The target was a bacterial pyridoxamine 5'-phosphate oxidase N-terminal domain-containing protein.

Target sequence: MSDTQRDAFLDEVRVAVLVIERADKGPLCAPVWYRYADGAFQISMENDSAKAVLLRRAGRASLCVQDESIPYRYVTAEGPIEVEVIGGEVRHELVREMASRYLGDELGRQYADGYPPELEGGALVTLRPRRWRTEMY

Starting nanobody, numbered sequentially along the chain: QVQLVESGGGLVQAGDSLRLSCAASGRTSSIVLMGWFRQAPGKERERVASITVRNGNTDYADSVKGRFTISRDNAKRTLYLQMNTLKPEDTAVYYCAAIADFVDEYWGQGTQVTVSS

The predicted pose of the binder on its target:
């Protein structure tokens, strides 16, 4: 893929697989919602989640996004990870945007009501790709 | 990982009531939103009712508002749909769904509801 084709592919509503190394076993693979903006993947999660703990420990991750429909396409990215504690209105707006993108406006708004601005304990994970692999079949 | 099992479907007559149950097991503490969806033959799956786990806020499709009630028993980890004044157009397979921690939806196997005139 060209950089333009890759970015267009990532802008579509797609679930990514986040891959996080572990010291003494195979890596954790987890499906995640993401937002791709400004050359980075952004992922919301609970700050005390297993994913967040492992990401802080590893400081890096890989991510795969694919289309299983013909013609098959995929994008992989790997790079450093930053984990930022978020809460309040910042978290609420991020959750509302992501949930609306994946679930539609009605369910997305109701999903975000479960993360009111008073609720703390969120994490924003940023993966900045240093290496890409993209294929188009 | 969350498992959802529906029960309470069946054949009833128009005007009857029916209560569906959905037992949730596994990592249920991560569930943010639960709901009931239905799919009639030849139609797309549609949302019937949904409930926010943390605060209990509910939302309903217009077609069932005032007739159906969604509720949840936190202690039993069970979602309910009370369906009153059933109509033949309510005939469908009803699915329990849960959405957790910014991951894909979990779905039950579905339970058939058939409303005859």
């Amino acid at each position: 893929m060209s950089d333009t084709q890759r970015d267009a592919f990532l802008d579509e509503v797609r679930v990514a697989v986040l891959v996080i190394e572990r010291a003494d076993k195979g890596p954790l693979c987890a499906p995640v919602w993401y937002r791709y903006a400004d050359g980075a993947f952004q992922i919301s999660m609970e700050n005390d989640s297993a994913k967040a703990v492992l990401l802080r420990r590893a400081g890096r991750a890989s991510l795969c996004v694919q289309d299983e429909s013909i013609p098959y396409r995929y994008v992989t990215a790997e790079g450093p990870i930053e984990v930022e504690v978020i809460g309040g209105e910042v978290r609420h707006e991020l959750v509302r945007e992501m949930a609306s993108r994946y679930l539609g406006d009605e369910l997305g708004r109701q999903y975000a009501d479960g993360y009111p601005p008073e609720l703390e304990g969120g994490a924003l994970v940023t993966l900045r790709p240093r290496r890409w692999r993209t294929e188009m079949y | 990982q969350v498992q959802l099992v529906e029960s309470g479907g069946g054949l009833v007559q128009a005007g009857d009531s029916l209560r569906l149950s959905c037992a949730a097991s596994g990592r249920t503490s991560s569930i943010v939103l639960m709901g009931w969806f239905r799919q009639a033959p030849g139609k797309e799956r549609e949302r019937v009712a949904s409930i926010t786990v943390r605060n209990g806020n509910t939302d309903y499709a217009d077609s069932v508002k005032g007739r159906f009630t969604i509720s949840r028993d936190n202690a039993k980890r069970t979602l309910y749909l009370q369906m009153n004044t059933l109509k033949p157009e309510d005939t469908a397979v009803y699915y329990c769904a849960a959405i957790a921690d910014f991951v894909d939806e979990y779905w039950g196997q579905g339970t058939q509801v058939t409303v005859s005139s």

All structures and outcomes described here were computed, and none was measured in an experiment.

Round 1 changed Val32 to Ile in CDR1 and Arg54 to Phe in CDR2, which was predicted to weaken binding greatly. Val32 had rested against target Tyr111, while Arg54 had hydrogen-bonded to the backbone of target Gly114 and touched Leu119. Phenylalanine has no side-chain donor for such a bond, but the variant could not be placed reliably, so the cause remained open.

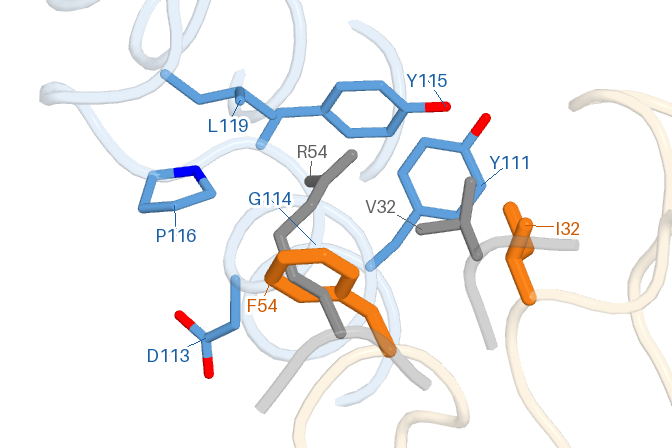
Arg54 to Phe and Val32 to Ile near target Tyr111, Gly114 and Leu119, with old side chains in gray, new ones in orange and target residues in blue. Throughout, dashed lines are the polar contacts of just the one model drawn; the text goes by what most predictions agree on, which may be fewer bonds.

With Asn55 to Lys in CDR2 and Phe102 to Gly in CDR3, the nanobody was far less likely to bind, by the model. Asn55 had bonded to the backbone of target Asp113, and Phe102 had lain against target Trp33, Val95, Tyr111 and Tyr115. No dependable pose emerged. Glycine may have left the loop too flexible, although the lysine could also have been responsible.

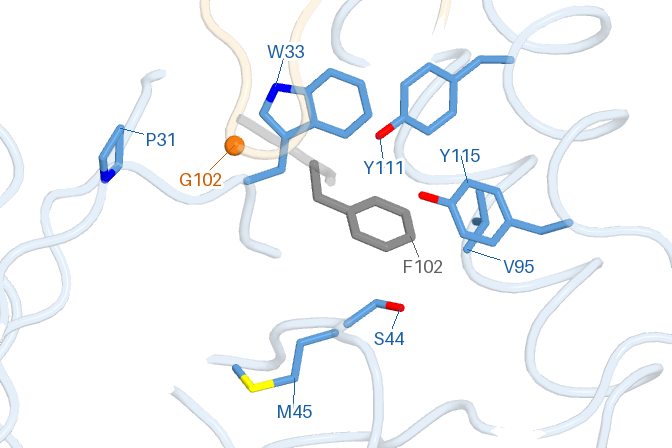
Phe102 to Gly among target Trp33, Val95, Tyr111 and Tyr115.

Round 3 paired Val32 to Ile with Ile99 to Arg in CDR3, and predicted binding fell sharply. Ile99 had contacted target Leu103 and Tyr111, a largely nonpolar surface on which a charge would probably be costly. The model found no convincing complex in which to check this.

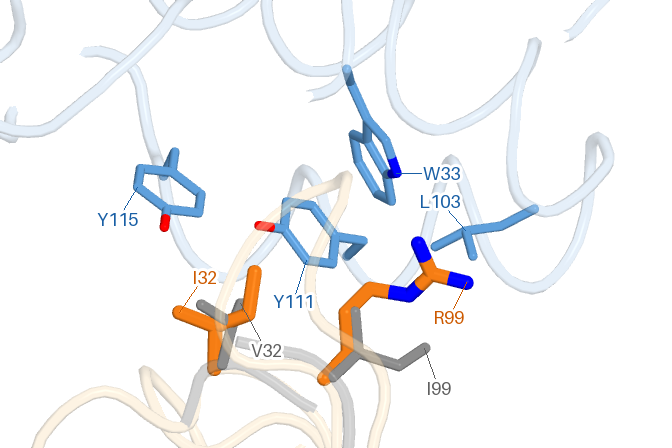
Val32 to Ile and Ile99 to Arg, overlaid on the earlier pose near target Leu103 and Tyr111.

Ser50 to Arg in CDR2 and Asp104 to Ser in CDR3 were also predicted to weaken binding severely, leaving the pose uncertain. Ser50 had hydrogen-bonded to target Gln110 through both backbone and side chain, whereas Asp104 had no stable contact. Crowding by the long arginine was therefore the likelier explanation.

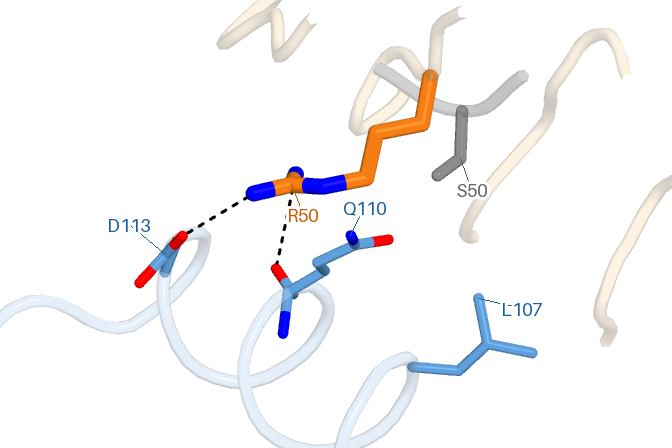
Ser50 to Arg beside target Leu107, Gln110 and Asp113.

In round 5, Ile51 to Leu in CDR2 and Phe102 to Ser were predicted to strengthen binding, and the variant replaced the starting design as the current lead. Either residue at position 51 only grazed target Gln110. Ser102 gave up the phenylalanine's aromatic packing and backbone bond to target Tyr111, merely brushing target Pro31 and Val32. Binder Thr52 gained a hydrogen bond to Gln110, while Asn55 lost its bond to target Asp113. These contacts did not readily explain the improvement.

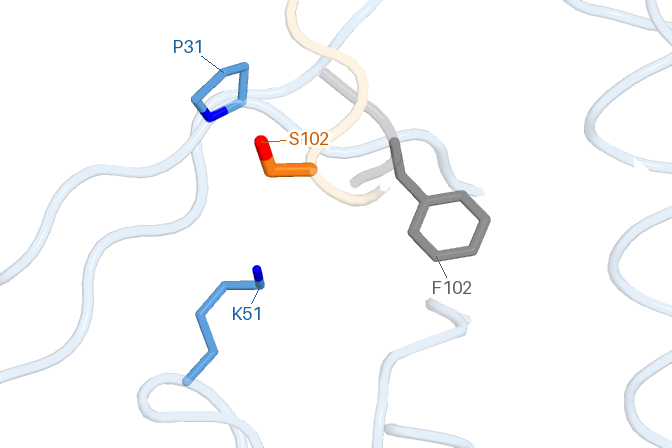
Phe102 to Ser near target Pro31 and Lys51, with the two binders superimposed.

Round 6 introduced Ile99 to Trp and Val103 to Pro, both in CDR3. The design was much more likely to bind, by the model, and became the current lead. Trp99 kept the contacts with target Leu103 and Tyr111 and also reached Leu107 on the same helix. Pro103 covered target Pro31, Val32 and Trp33, as valine had, and added Val15. Binder Ala100 gained a backbone bond to Tyr111 and Ser102 settled against Trp33, although Thr52 and Asn57 each lost a bond to target Gln110. Broader nonpolar coverage and a stiffer loop may both have contributed.

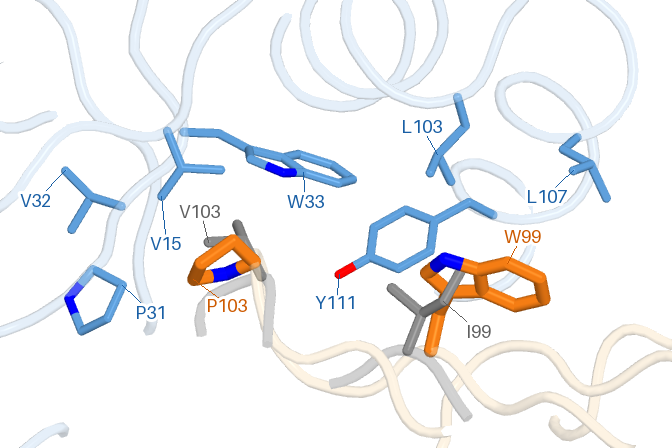
Ile99 to Trp and Val103 to Pro against target Val15, Pro31, Val32, Trp33, Leu103, Leu107 and Tyr111.

Asp101 to Gly and Ser102 to Met, tested on this lead, made binding far less likely in the model. The CDR3 hydrogen bond from Asp101 to target Tyr115 disappeared. Gly101 bonded to target Tyr111 through its backbone, but Ala100 and residue 102 no longer did. Met102 extended beyond target Trp33 to Ser44, Val95 and Tyr111, and this added packing apparently did not compensate.

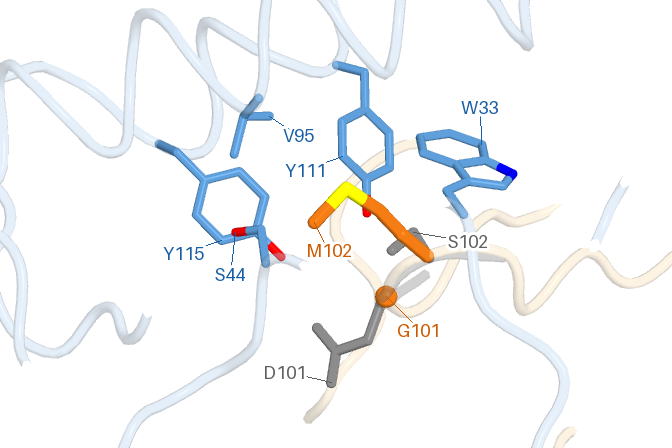
Asp101 to Gly and Ser102 to Met near target Trp33, Ser44, Val95, Tyr111 and Tyr115.

Round 8 combined Asp101 to Trp with Pro103 to Gly. Binding was predicted to be much weaker, and no reliable pose was obtained. The pair removed both the carboxylate that had bonded to target Tyr115 and the rigid ring that had covered target Val15 and Pro31 through Trp33. Either loss could have unsettled CDR3.

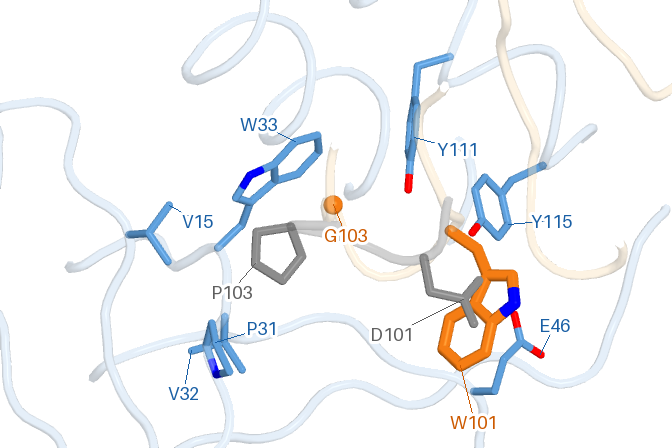
Asp101 to Trp and Pro103 to Gly, overlaid on the earlier pose near target Pro31, Trp33 and Tyr115.

Changing Thr52 to Ile and Asp101 to Arg lowered the predicted likelihood of binding. Ile52 still touched target Asp113 but lacked the hydroxyl for threonine's bond to the Gln110 backbone. Arg101 exchanged the bond to target Tyr115 for contact with Glu46, without a modelled salt bridge. The loss of polar anchors in both loops was a plausible cause.

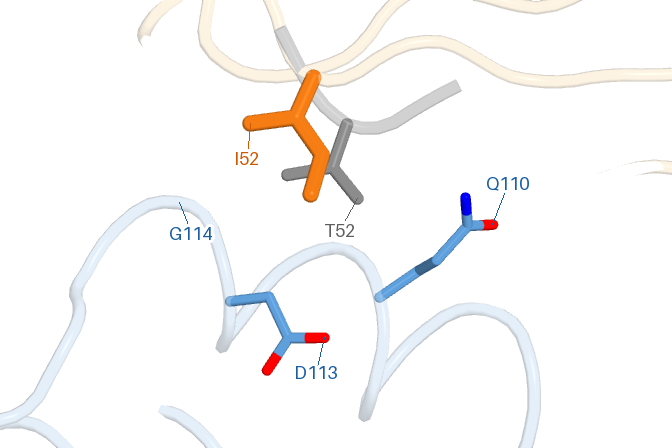
Thr52 to Ile beside target Gln110, Asp113 and Gly114.

In round 10, Ser50 to Glu and Glu105 to Asp were predicted to weaken binding. Glu50 leaned on target Gln110 without serine's hydrogen bonds, and the shorter Asp105 in CDR3 lost a faint contact with target Leu103. Binder Thr52 and Asn55 formed new hydrogen bonds, but Leu33 and Arg47 left target Leu107. The larger side chain at position 50 may have shifted the binder on the helix.

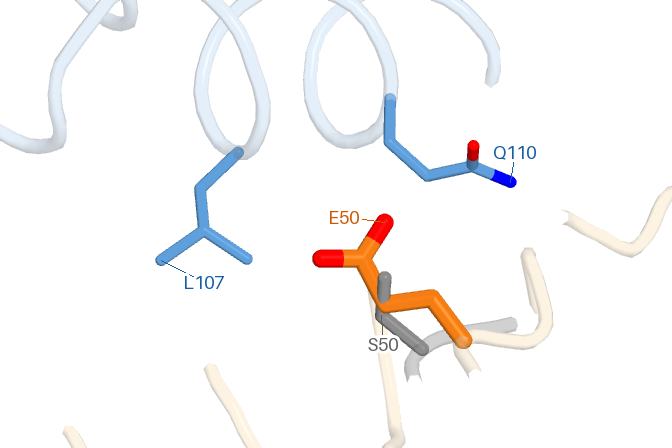
Ser50 to Glu beside target Leu107 and Gln110.

Asn55 to Ile, together with the reversion Pro103 to Val, left the nanobody far less likely to bind, by the model. Ile55 traded a marginal contact with target Asp113 for packing against Pro116, while binder Arg54 lost Pro116 and Thr52 lost its bond to the target Gln110 backbone. Val103 touched the same residues as proline. Any advantage of proline may thus have lain in loop shape, although the disturbance in CDR2 could also explain the result.

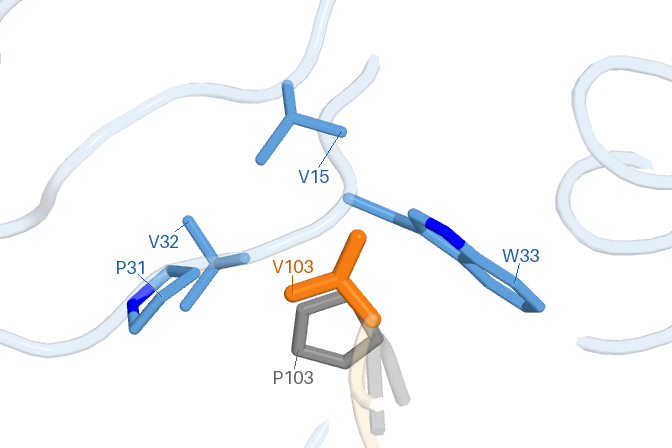
Pro103 to Val against target Val15, Pro31, Val32 and Trp33.

Round 12 tested Arg54 to Leu and Pro103 to His, with a large drop in predicted binding. Leu54 stayed against target Gly114 and Pro116 but lost the bond to the Gly114 backbone and the reach to Leu119. His103 gained a bond to the backbone of target Pro31 but no longer touched Val15. The new bond seemed a poor exchange for arginine's donor groups and proline's rigidity.

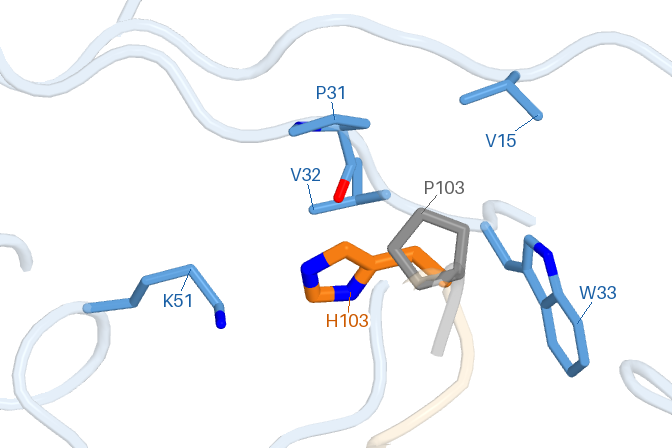
Pro103 to His near target Val15, Pro31, Val32 and Trp33.

The combination of Ser50 to Gln and Arg54 to Phe was predicted to weaken binding drastically, and the model could not settle on a pose. These CDR2 residues had hydrogen-bonded to target Gln110 and Gly114, respectively. Glutamine is polar but may have been too long for serine's place, and phenylalanine could not supply arginine's bond.

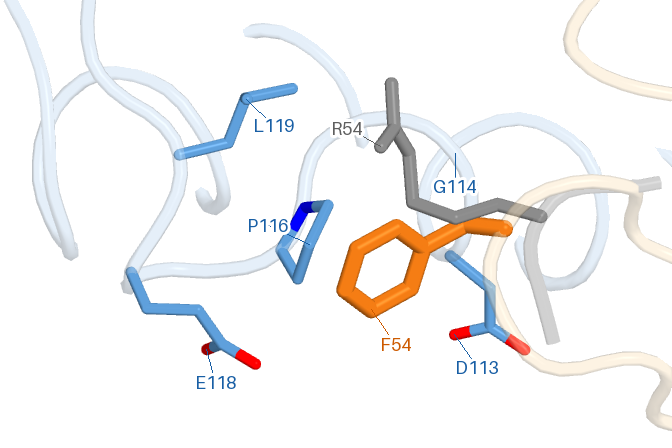
Arg54 to Phe near target Gly114, Pro116 and Leu119.

Arg54 to Glu and Asp101 to Leu followed in round 14, making binding much less likely by the model. No trustworthy complex was produced. Glutamate cannot donate a hydrogen bond to the backbone carbonyl of target Gly114, and leucine cannot accept one from target Tyr115, so both anchors were presumably lost.

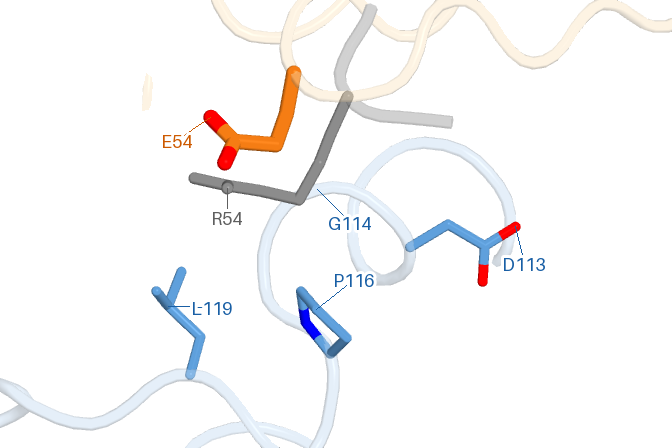
Arg54 to Glu near target Asp113, Gly114, Pro116 and Leu119.

For Leu33 to Trp in CDR1 and Ser102 to Leu, the prediction was far weaker binding with an unresolved pose. Leu33 had fitted against target Leu107, Gln110 and Tyr111, while Ser102 had touched target Trp33 and bonded to Tyr111 through its backbone. Both replacements were larger and may have overfilled the space around Tyr111.

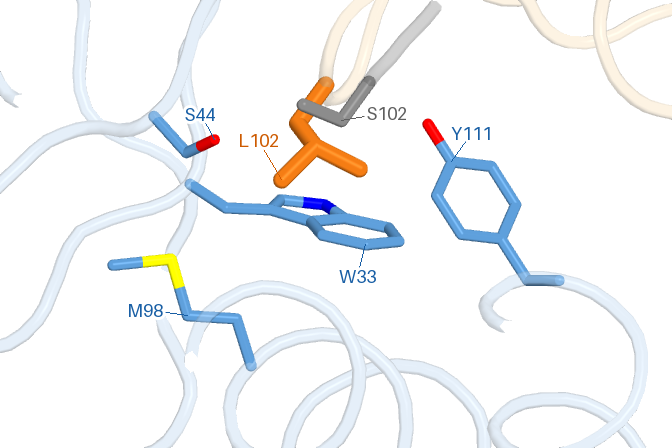
Ser102 to Leu near target Trp33, Ser44, Met98 and Tyr111.

Round 16 made Asp101 to Glu and restored the aromatic ring with Ser102 to Phe, which was predicted to weaken binding greatly. The longer Glu101 lost the bond to target Tyr115 and approached the similarly charged target Glu46. Phe102 contacted target Trp33, Ser44, Val95 and Tyr111 but lacked the backbone bond to Tyr111. As with methionine, extra packing at this position did not rescue a design without Asp101.

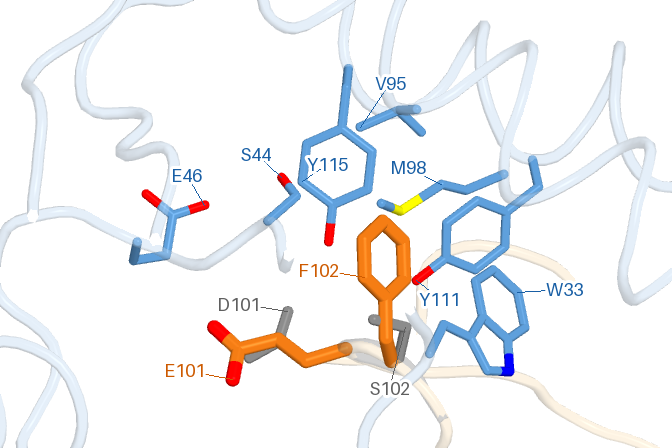
Asp101 to Glu and Ser102 to Phe near target Trp33, Glu46, Val95, Tyr111 and Tyr115.

With Leu33 to Ile and Asp101 to Ser, the design was less likely to bind, by the model. Ile33 kept leucine's partners, but the framework residues Phe37 and Arg47 lost contact with target Leu107. Ser101 only skimmed target Tyr111 and Tyr115, suggesting that its short hydroxyl could not stand in for the carboxylate.

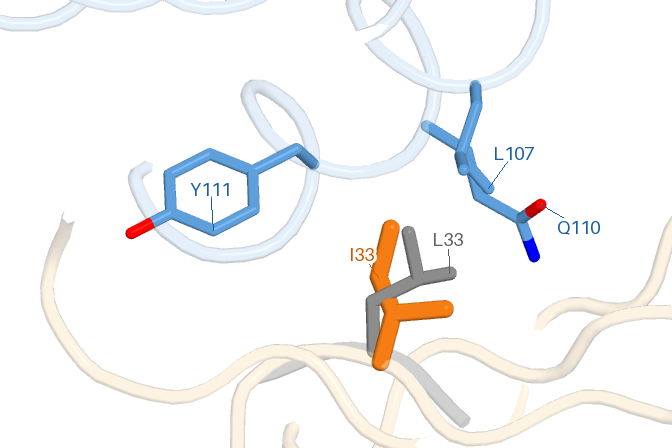
Leu33 to Ile against target Leu107, Gln110 and Tyr111.

In round 18, Leu33 to Phe and Ala100 to Arg were predicted to weaken binding substantially. Phe33 retained target Leu107 and Gln110 but lost Tyr111, and Arg100 kept alanine's backbone bond to Tyr111 without adding contacts. Binder Ser102 left target Trp33 and Asp101 came close to target Glu46, suggesting that the added bulk displaced CDR3.

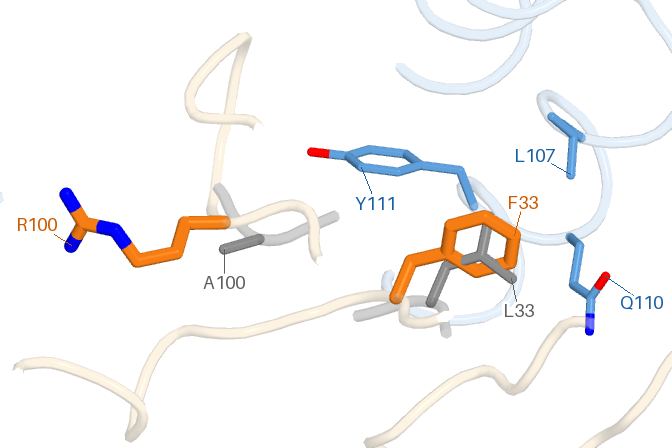
Leu33 to Phe and Ala100 to Arg near target Leu107, Gln110 and Tyr111.

The best design overall was the lead from round 6, carrying Ile51 to Leu, Ile99 to Trp, Phe102 to Ser and Val103 to Pro. It had a confidently modelled interface and was predicted to be far more likely to bind than the starting nanobody.

Final sequence: QVQLVESGGGLVQAGDSLRLSCAASGRTSSIVLMGWFRQAPGKERERVASLTVRNGNTDYADSVKGRFTISRDNAKRTLYLQMNTLKPEDTAVYYCAAWADSPDEYWGQGTQVTVSS

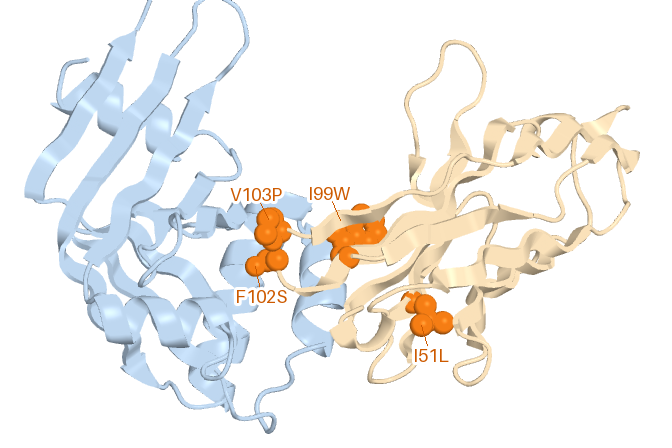
The final complex, with the target in pale blue, the binder in pale orange and side chains that differ from the start as orange spheres.

Because substitutions were always made in pairs, the preferences at single positions remained inferences. The predictions favored nonpolar coverage of the target helix bearing Leu103, Leu107 and Tyr111, supplied by a large aromatic at binder position 99, aliphatic residues at 32 and 33, and Phe37. They also favored a rigid proline at binder position 103, against target Val15 and Pro31 through Trp33, preceded by a small serine at 102.

Around this core, the favored design placed polar groups precisely: binder Ser50 and Thr52 on target Gln110, Arg54 on the Gly114 backbone, Asp101 on Tyr115, Arg47 in a salt bridge with Glu106, and the backbone at 100 and 102 on Tyr111. The predictions argued against bulkier residues at binder positions 33, 50, 100 and 102, a charge at 99, glycine in the middle of CDR3, and replacement of Arg54, Asp101 or Pro103. Binder Asp59 remained near the like charge of target Glu106, and the effect of changing it was not tested.